# Reading an antibody interface with a Streptomyces peptidoglycan-binding domain

Target, from a Streptomyces peptidoglycan-binding domain-containing protein: MPGEGEEEAVTLSLGSSGPEVRELQRRLEAVWAYHGRINGRFDEEVQEAVARYQSWRYVQDDPEGVYGPTTRRLLEENTPEV

Starting antibody Fv: VH: QVQLQESGPGLVKPSETLSLTCTVSGFLLDYDRFHWVRQAPGKGLEWLGVINLSGRTAYNTPFTSRLTISVDTSKNQFSLKLSSVTAADTAVYYCAREPLESEMHWGQGTLVTVSS VL: EIVLTQSPDFQSVTPKEKVTITCRASQSVYKFLHWYQQKPDQSPKLLIKHASTLASGIPSRFSGSGSGTDFTLTINSLEAEDAATYYCQQDFPLPYTFGQGTKLEIK

Binder residues are marked HC (heavy chain) or LC (light chain) and numbered sequentially along each chain; unmarked residues are the target's. The HC mainly meets a target loop bearing Trp32 and His35, while the LC mainly meets the helical residues Glu48, Arg52, Ser55 and Trp56. All structures, and all verdicts on whether binding rises, falls or holds, are computed rather than measured.

## The His35 loop and the neighboring helix

Q: In the starting design, HC Arg33 lies against Trp32 and His35 and hydrogen-bonds to the Tyr34 backbone, HC Glu101 sits near Glu45, and LC Pro93 touches Trp56. What follows from HC p.Arg33His, HC p.Glu101Met and LC p.Pro93Ala?

A: The variant is predicted to bind more tightly and becomes the current lead. HC His33 hydrogen-bonds to Glu29 and His35 and keeps the ring contacts, HC Met101 rests on His35, and LC Ala93 still touches Trp56. Relieving repulsion with Glu45 may help, but this step isolates no mutation.

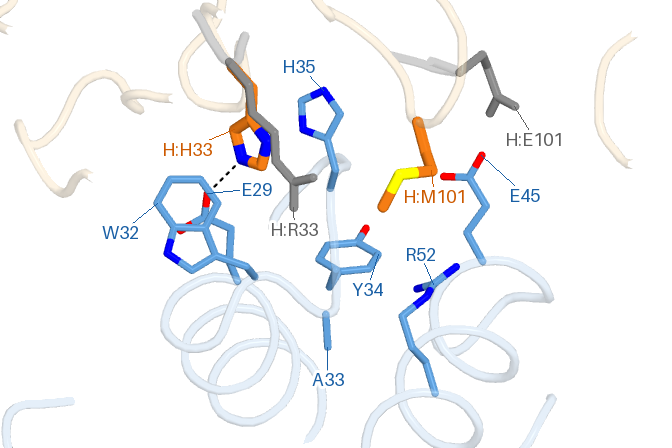
HC p.Arg33His and HC p.Glu101Met near Glu29, Trp32, His35 and Glu45, with old side chains gray, new ones orange and target residues blue. Only one of the repeated predictions is pictured each time, with dashes for its possible hydrogen bonds; the text goes by what most predictions agree on, which may be fewer bonds.

Q: HC His33 now engages Glu29, Trp32 and His35. What does reverting it alone, HC p.His33Arg, do?

A: The modelled interaction gets much weaker, with no reliable placement of the binder. A compact imidazole probably suits this spot better than a long, charged side chain.

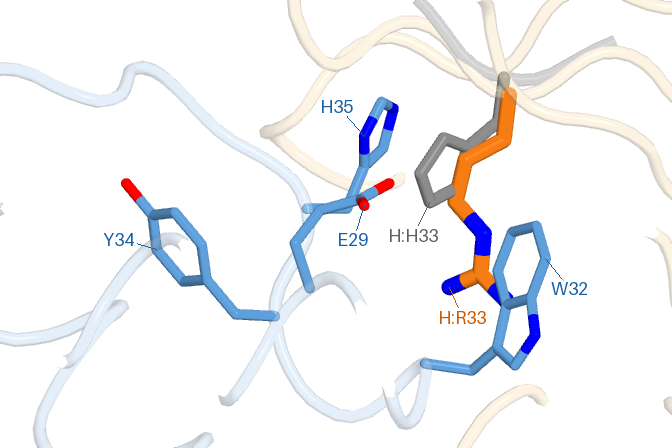
HC p.His33Arg near Glu29, Trp32 and His35, overlaid on the lead's pose.

Q: HC Met101 touches His35, LC Phe32 touches Glu48 and Arg52, and LC Ala93 touches Trp56. How do HC p.Met101Glu, LC p.Phe32Tyr and LC p.Ala93Pro fare together?

A: They underperform badly in silico, leaving the pose uncertain. Renewed repulsion with Glu45 is plausible, though the blame cannot be assigned.

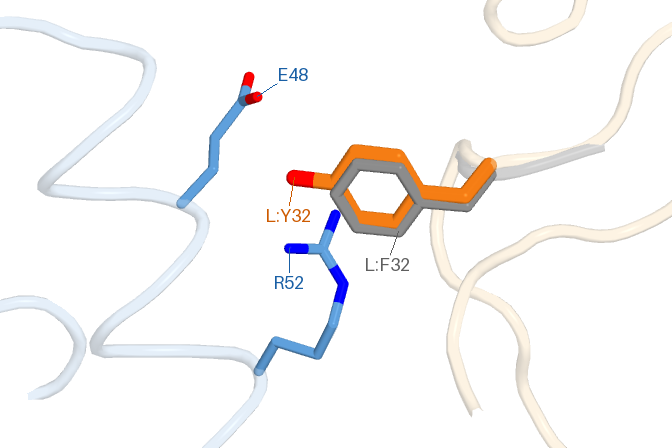
LC p.Phe32Tyr beside Glu48 and Arg52, overlaid on the lead's pose.

## Around Trp32 and His35

Q: HC Val50 contacts Trp32, HC Arg56 contacts Ala30 and Trp32, and LC Phe32 contacts Glu48 and Arg52. What comes of HC p.Val50Ile, HC p.Arg56Lys and LC p.Phe32Trp?

A: Predicted binding is far weaker, and no trustworthy structure emerges. Each mutation preserves chemical class, so exact shape may matter at one or more of these positions.

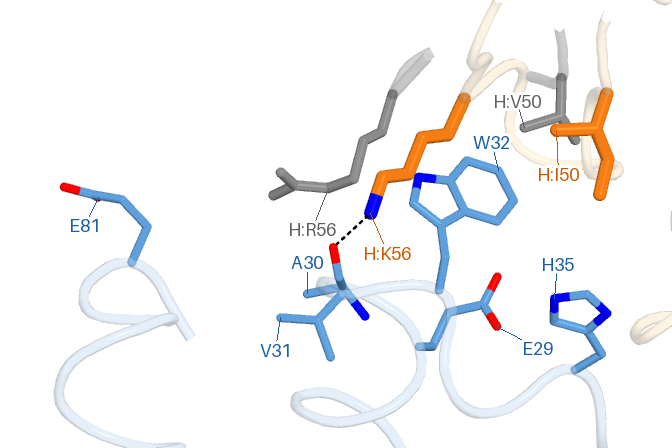
HC p.Arg56Lys and HC p.Val50Ile with Glu29, Ala30 and Trp32.

Q: HC His33 engages Glu29, Trp32 and His35, HC Ala58 touches Trp32, and LC Phe92 lies across Arg52, Ser55 and Trp56. What about HC p.His33Ser, HC p.Ala58Met and LC p.Phe92Lys?

A: The set is predicted to be very harmful, and its contacts are unresolved. Lost ring packing, crowding at Trp32 or a positive charge beside Arg52 could each contribute.

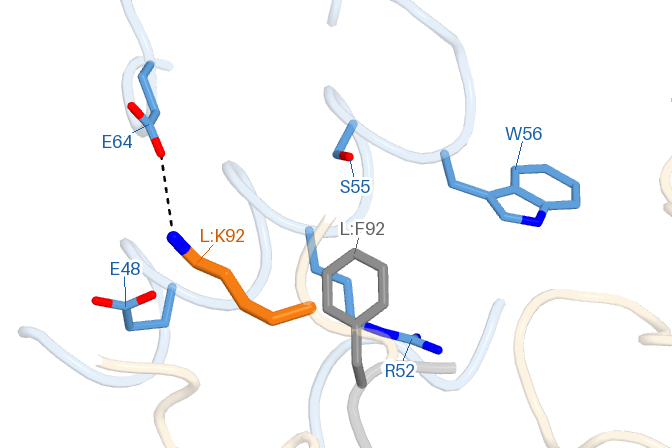
LC p.Phe92Lys with Arg52, Ser55 and Trp56.

Q: HC Pro99, in CDR-H3, only grazes His35. What is the effect of HC p.Pro99Ser?

A: The variant is predicted to bind far more weakly and lacks a dependable pose. So slight a contact cannot explain this; proline may instead hold the loop in shape.

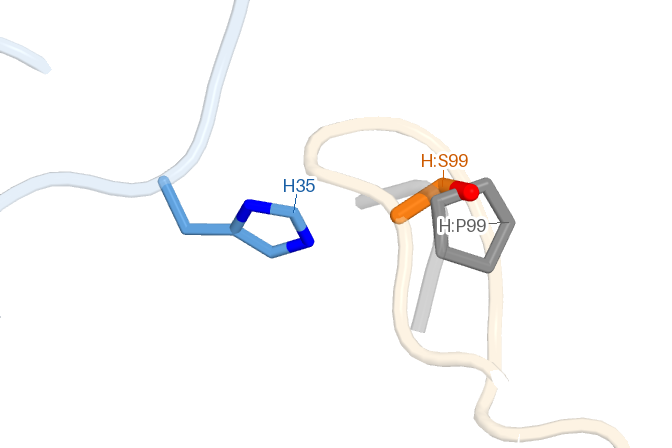
HC p.Pro99Ser near His35, overlaid on the lead's pose.

Q: HC Arg56, in CDR-H2, rests against Ala30 and Trp32. How does HC p.Arg56Tyr compare?

A: It underperforms by a wide margin in silico, with no clear binding geometry. A rigid ring perhaps cannot follow the surface as arginine does.

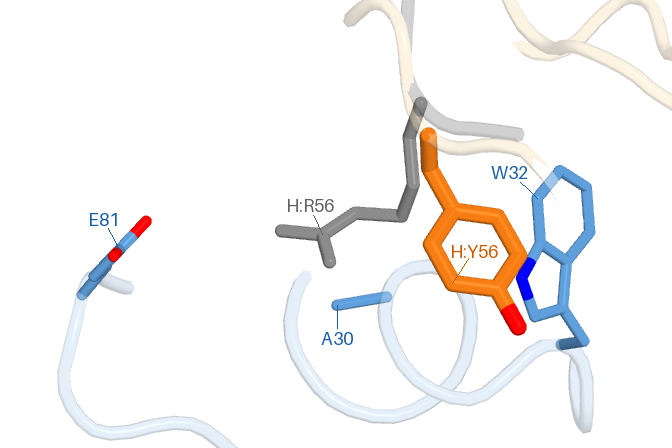
HC p.Arg56Tyr near Ala30 and Trp32, overlaid on the lead's pose.

Q: HC Tyr31, in CDR-H1, covers Gly36 and Arg37 and hydrogen-bonds to Arg37 and, through its backbone, His35. What does HC p.Tyr31Pro do?

A: The modelled interaction weakens sharply, and placement becomes unreliable. Proline removes the aromatic ring and may distort the backbone that meets His35.

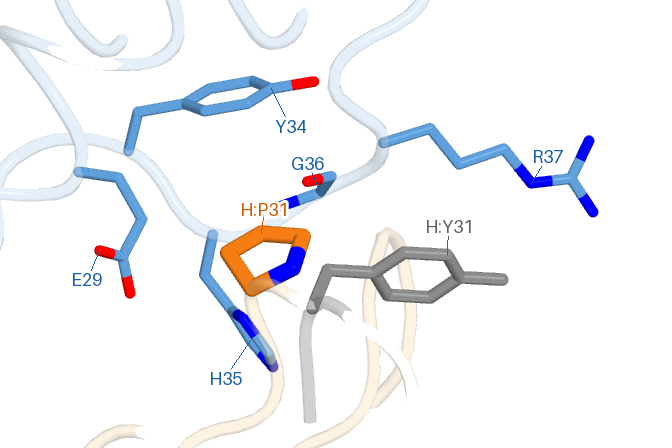
HC p.Tyr31Pro near His35, Gly36 and Arg37, overlaid on the lead's pose.

Q: HC His33 meets Glu29, Trp32 and His35, LC Tyr30 hydrogen-bonds to Ser55, and LC Ala93 touches Trp56. What results from HC p.His33Arg, LC p.Tyr30Leu and LC p.Ala93Pro?

A: Much weaker binding is predicted, without a settled pose. The HC mutation did this alone, so the step says little about either LC mutation.

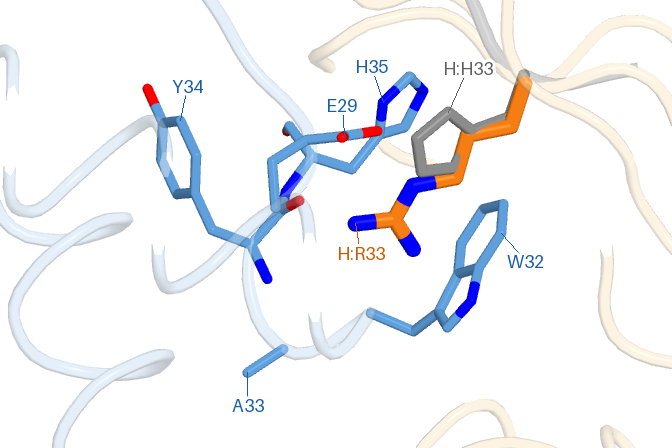
HC p.His33Arg among Glu29, Trp32, Tyr34 and His35, overlaid on the lead's pose.

Q: HC Val50 sits against Trp32. How does HC p.Val50Tyr fare?

A: It is predicted to be strongly harmful, and the complex is poorly defined. Tyrosine is probably too bulky where several binder residues already surround Trp32.

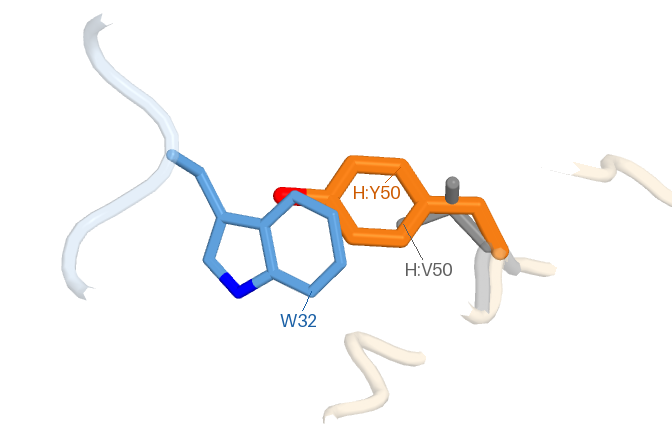
HC p.Val50Tyr beside Trp32, overlaid on the lead's pose.

Q: HC Asn52 hydrogen-bonds to Glu29. What happens with HC p.Asn52Gly?

A: The variant greatly underperforms in silico and cannot be placed with confidence. Glycine has no side chain to offer Glu29 and may also loosen CDR-H2.

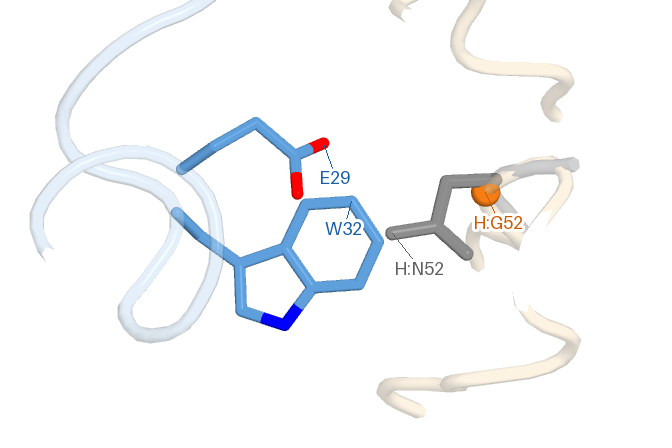
HC p.Asn52Gly near Glu29 and Trp32, overlaid on the lead's pose.

## The helix at Glu48 and Arg52

Q: LC Lys31, in CDR-L1, forms a salt bridge with Glu48. What does LC p.Lys31Arg do?

A: The modelled interaction gets far weaker, with no credible pose. Charge is preserved, so the size or geometry of the charged group may be responsible.

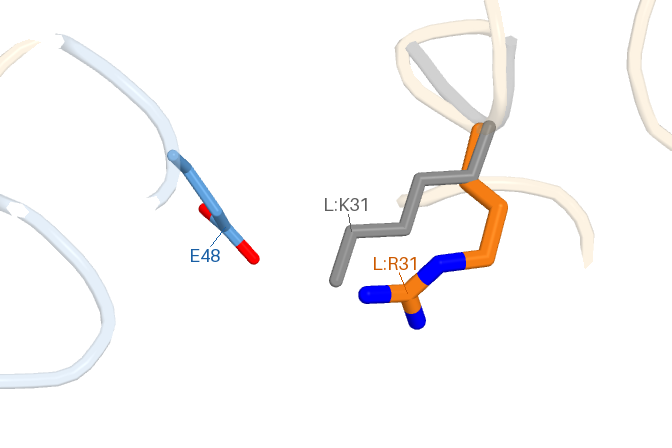
LC p.Lys31Arg beside Glu48, overlaid on the lead's pose.

Q: LC Phe32 leans on Glu48 and Arg52. How does LC p.Phe32Tyr fare alone?

A: It is predicted to be helpful and joins the current lead. LC Tyr32 hydrogen-bonds to both residues and still lies against Arg52. HC Met101 also reaches Arg52, while LC Phe92 loses its backbone bond there. The hydroxyl likely suits this charged pair, suggesting that the earlier combination containing it suffered from HC p.Met101Glu, LC p.Ala93Pro or both.

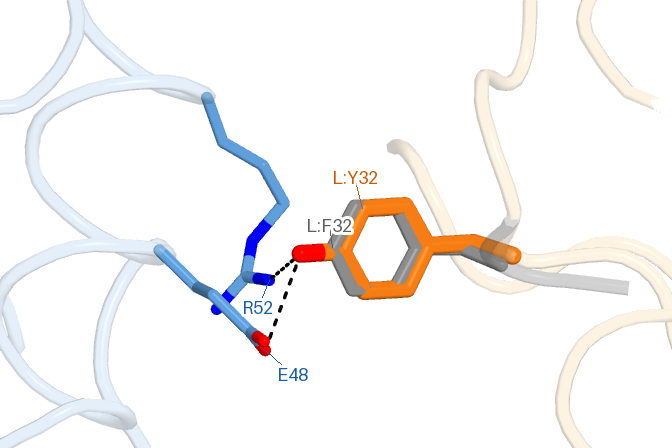
LC p.Phe32Tyr with Glu48 and Arg52.

## The HC loops and CDR-L3

Q: HC Arg56 now contacts Glu29, Ala30 and Trp32, bonding to the backbone of the first two and forming a salt bridge with Glu29. What follows from HC p.Arg56Pro?

A: The variant is predicted to bind much more weakly. It adopts a different pose, with HC Pro56 against Trp56. Proline presumably lacks the reach and polar groups that supported the previous arrangement.

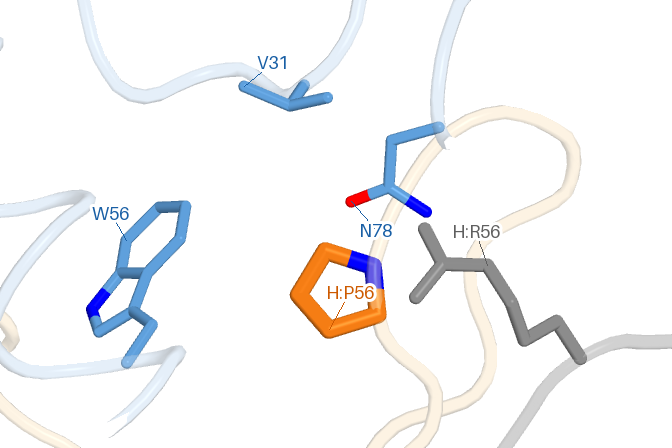
HC p.Arg56Pro near Val31, Trp56 and Asn78, with the old binder overlaid on the new pose.

Q: HC Leu100, in CDR-H3, makes only glancing contact with His35. What is the effect of HC p.Leu100Ser?

A: This variant outperforms the current lead in silico and replaces it. HC Ser100 likewise just brushes His35, and HC Met101 loses its Arg52 contact. The contacts do not explain the gain; a small polar residue may simply suit the loop.

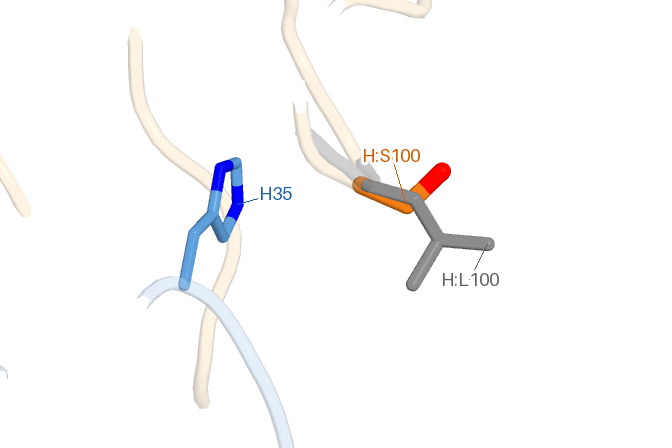
HC p.Leu100Ser beside His35.

Q: HC His33 now nestles against Trp32 and His35 and hydrogen-bonds to His35. How does HC p.His33Tyr compare?

A: Predicted binding drops steeply. HC Tyr33 keeps both ring contacts but bonds to the Tyr34 backbone instead, as arginine did. LC Tyr32 loses its Arg52 hydrogen bond and gains packing against Glu48, and the backbone bond of LC Phe92 moves from Trp56 to Arg52. Histidine's advantage may lie in its size and its bond to His35.

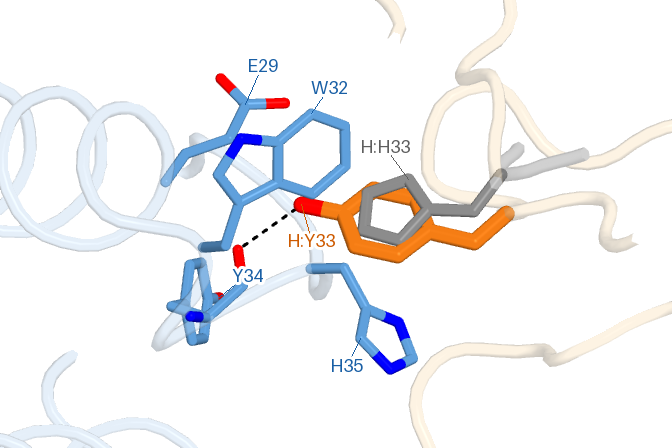
HC p.His33Tyr with Trp32, Tyr34 and His35.

Q: HC Arg56 touches Ala30 and Trp32, HC Pro99 skims His35, and LC Phe92 covers Arg52, Ser55 and Trp56. What do HC p.Arg56Pro, HC p.Pro99Asn and LC p.Phe92Tyr do together?

A: They are predicted to be very harmful. In an altered pose, HC Pro56 meets Arg57, HC Asn99 grazes Trp32, and LC Tyr92 touches Arg52 and hydrogen-bonds to Glu64. HC p.Arg56Pro may account for the loss by itself, so the other two cannot be judged.

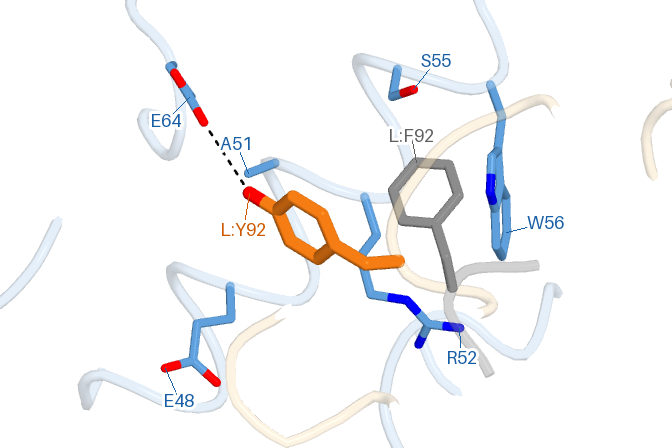
LC p.Phe92Tyr with Arg52, Ser55, Trp56 and Glu64.

## The whole interface

The best design in the series carries HC p.Arg33His, HC p.Leu100Ser, HC p.Glu101Met, LC p.Phe32Tyr and LC p.Pro93Ala. It far outperforms the start in silico, and its interface is modelled with confidence.

Its sequence: VH: QVQLQESGPGLVKPSETLSLTCTVSGFLLDYDHFHWVRQAPGKGLEWLGVINLSGRTAYNTPFTSRLTISVDTSKNQFSLKLSSVTAADTAVYYCAREPSMSEMHWGQGTLVTVSS VL: EIVLTQSPDFQSVTPKEKVTITCRASQSVYKYLHWYQQKPDQSPKLLIKHASTLASGIPSRFSGSGSGTDFTLTINSLEAEDAATYYCQQDFALPYTFGQGTKLEIK

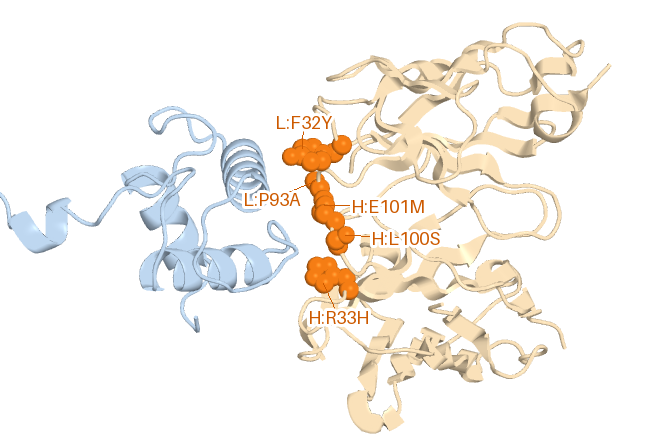
The final complex, with the target pale blue, the binder pale orange and side chains that differ from the start as orange spheres.

At the target loop, the predictions favor HC His33 against Trp32 and His35, with HC Tyr31, HC Glu98 and uncharged HC Met101 also holding His35. Around Trp32 they favor compact HC Val50, hydrogen-bonding HC Asn52 and long HC Arg56, alongside HC Ala58 and LC Leu94. CDR-H3 does best with HC Pro99 and HC Ser100, although neither makes much contact.

On the helix, they favor LC Lys31 at Glu48 and the hydroxyl-bearing ring of LC Tyr32 between Glu48 and Arg52. LC Tyr30, LC Phe92 and LC Ala93 cover Ser55 and Trp56, though none was varied alone.

The predictions argue against replacing HC His33, adding a large ring at HC positions 50 or 56, putting proline at HC positions 31 or 56, removing the side chain of HC Asn52, and assuming that arginine can stand in for LC Lys31.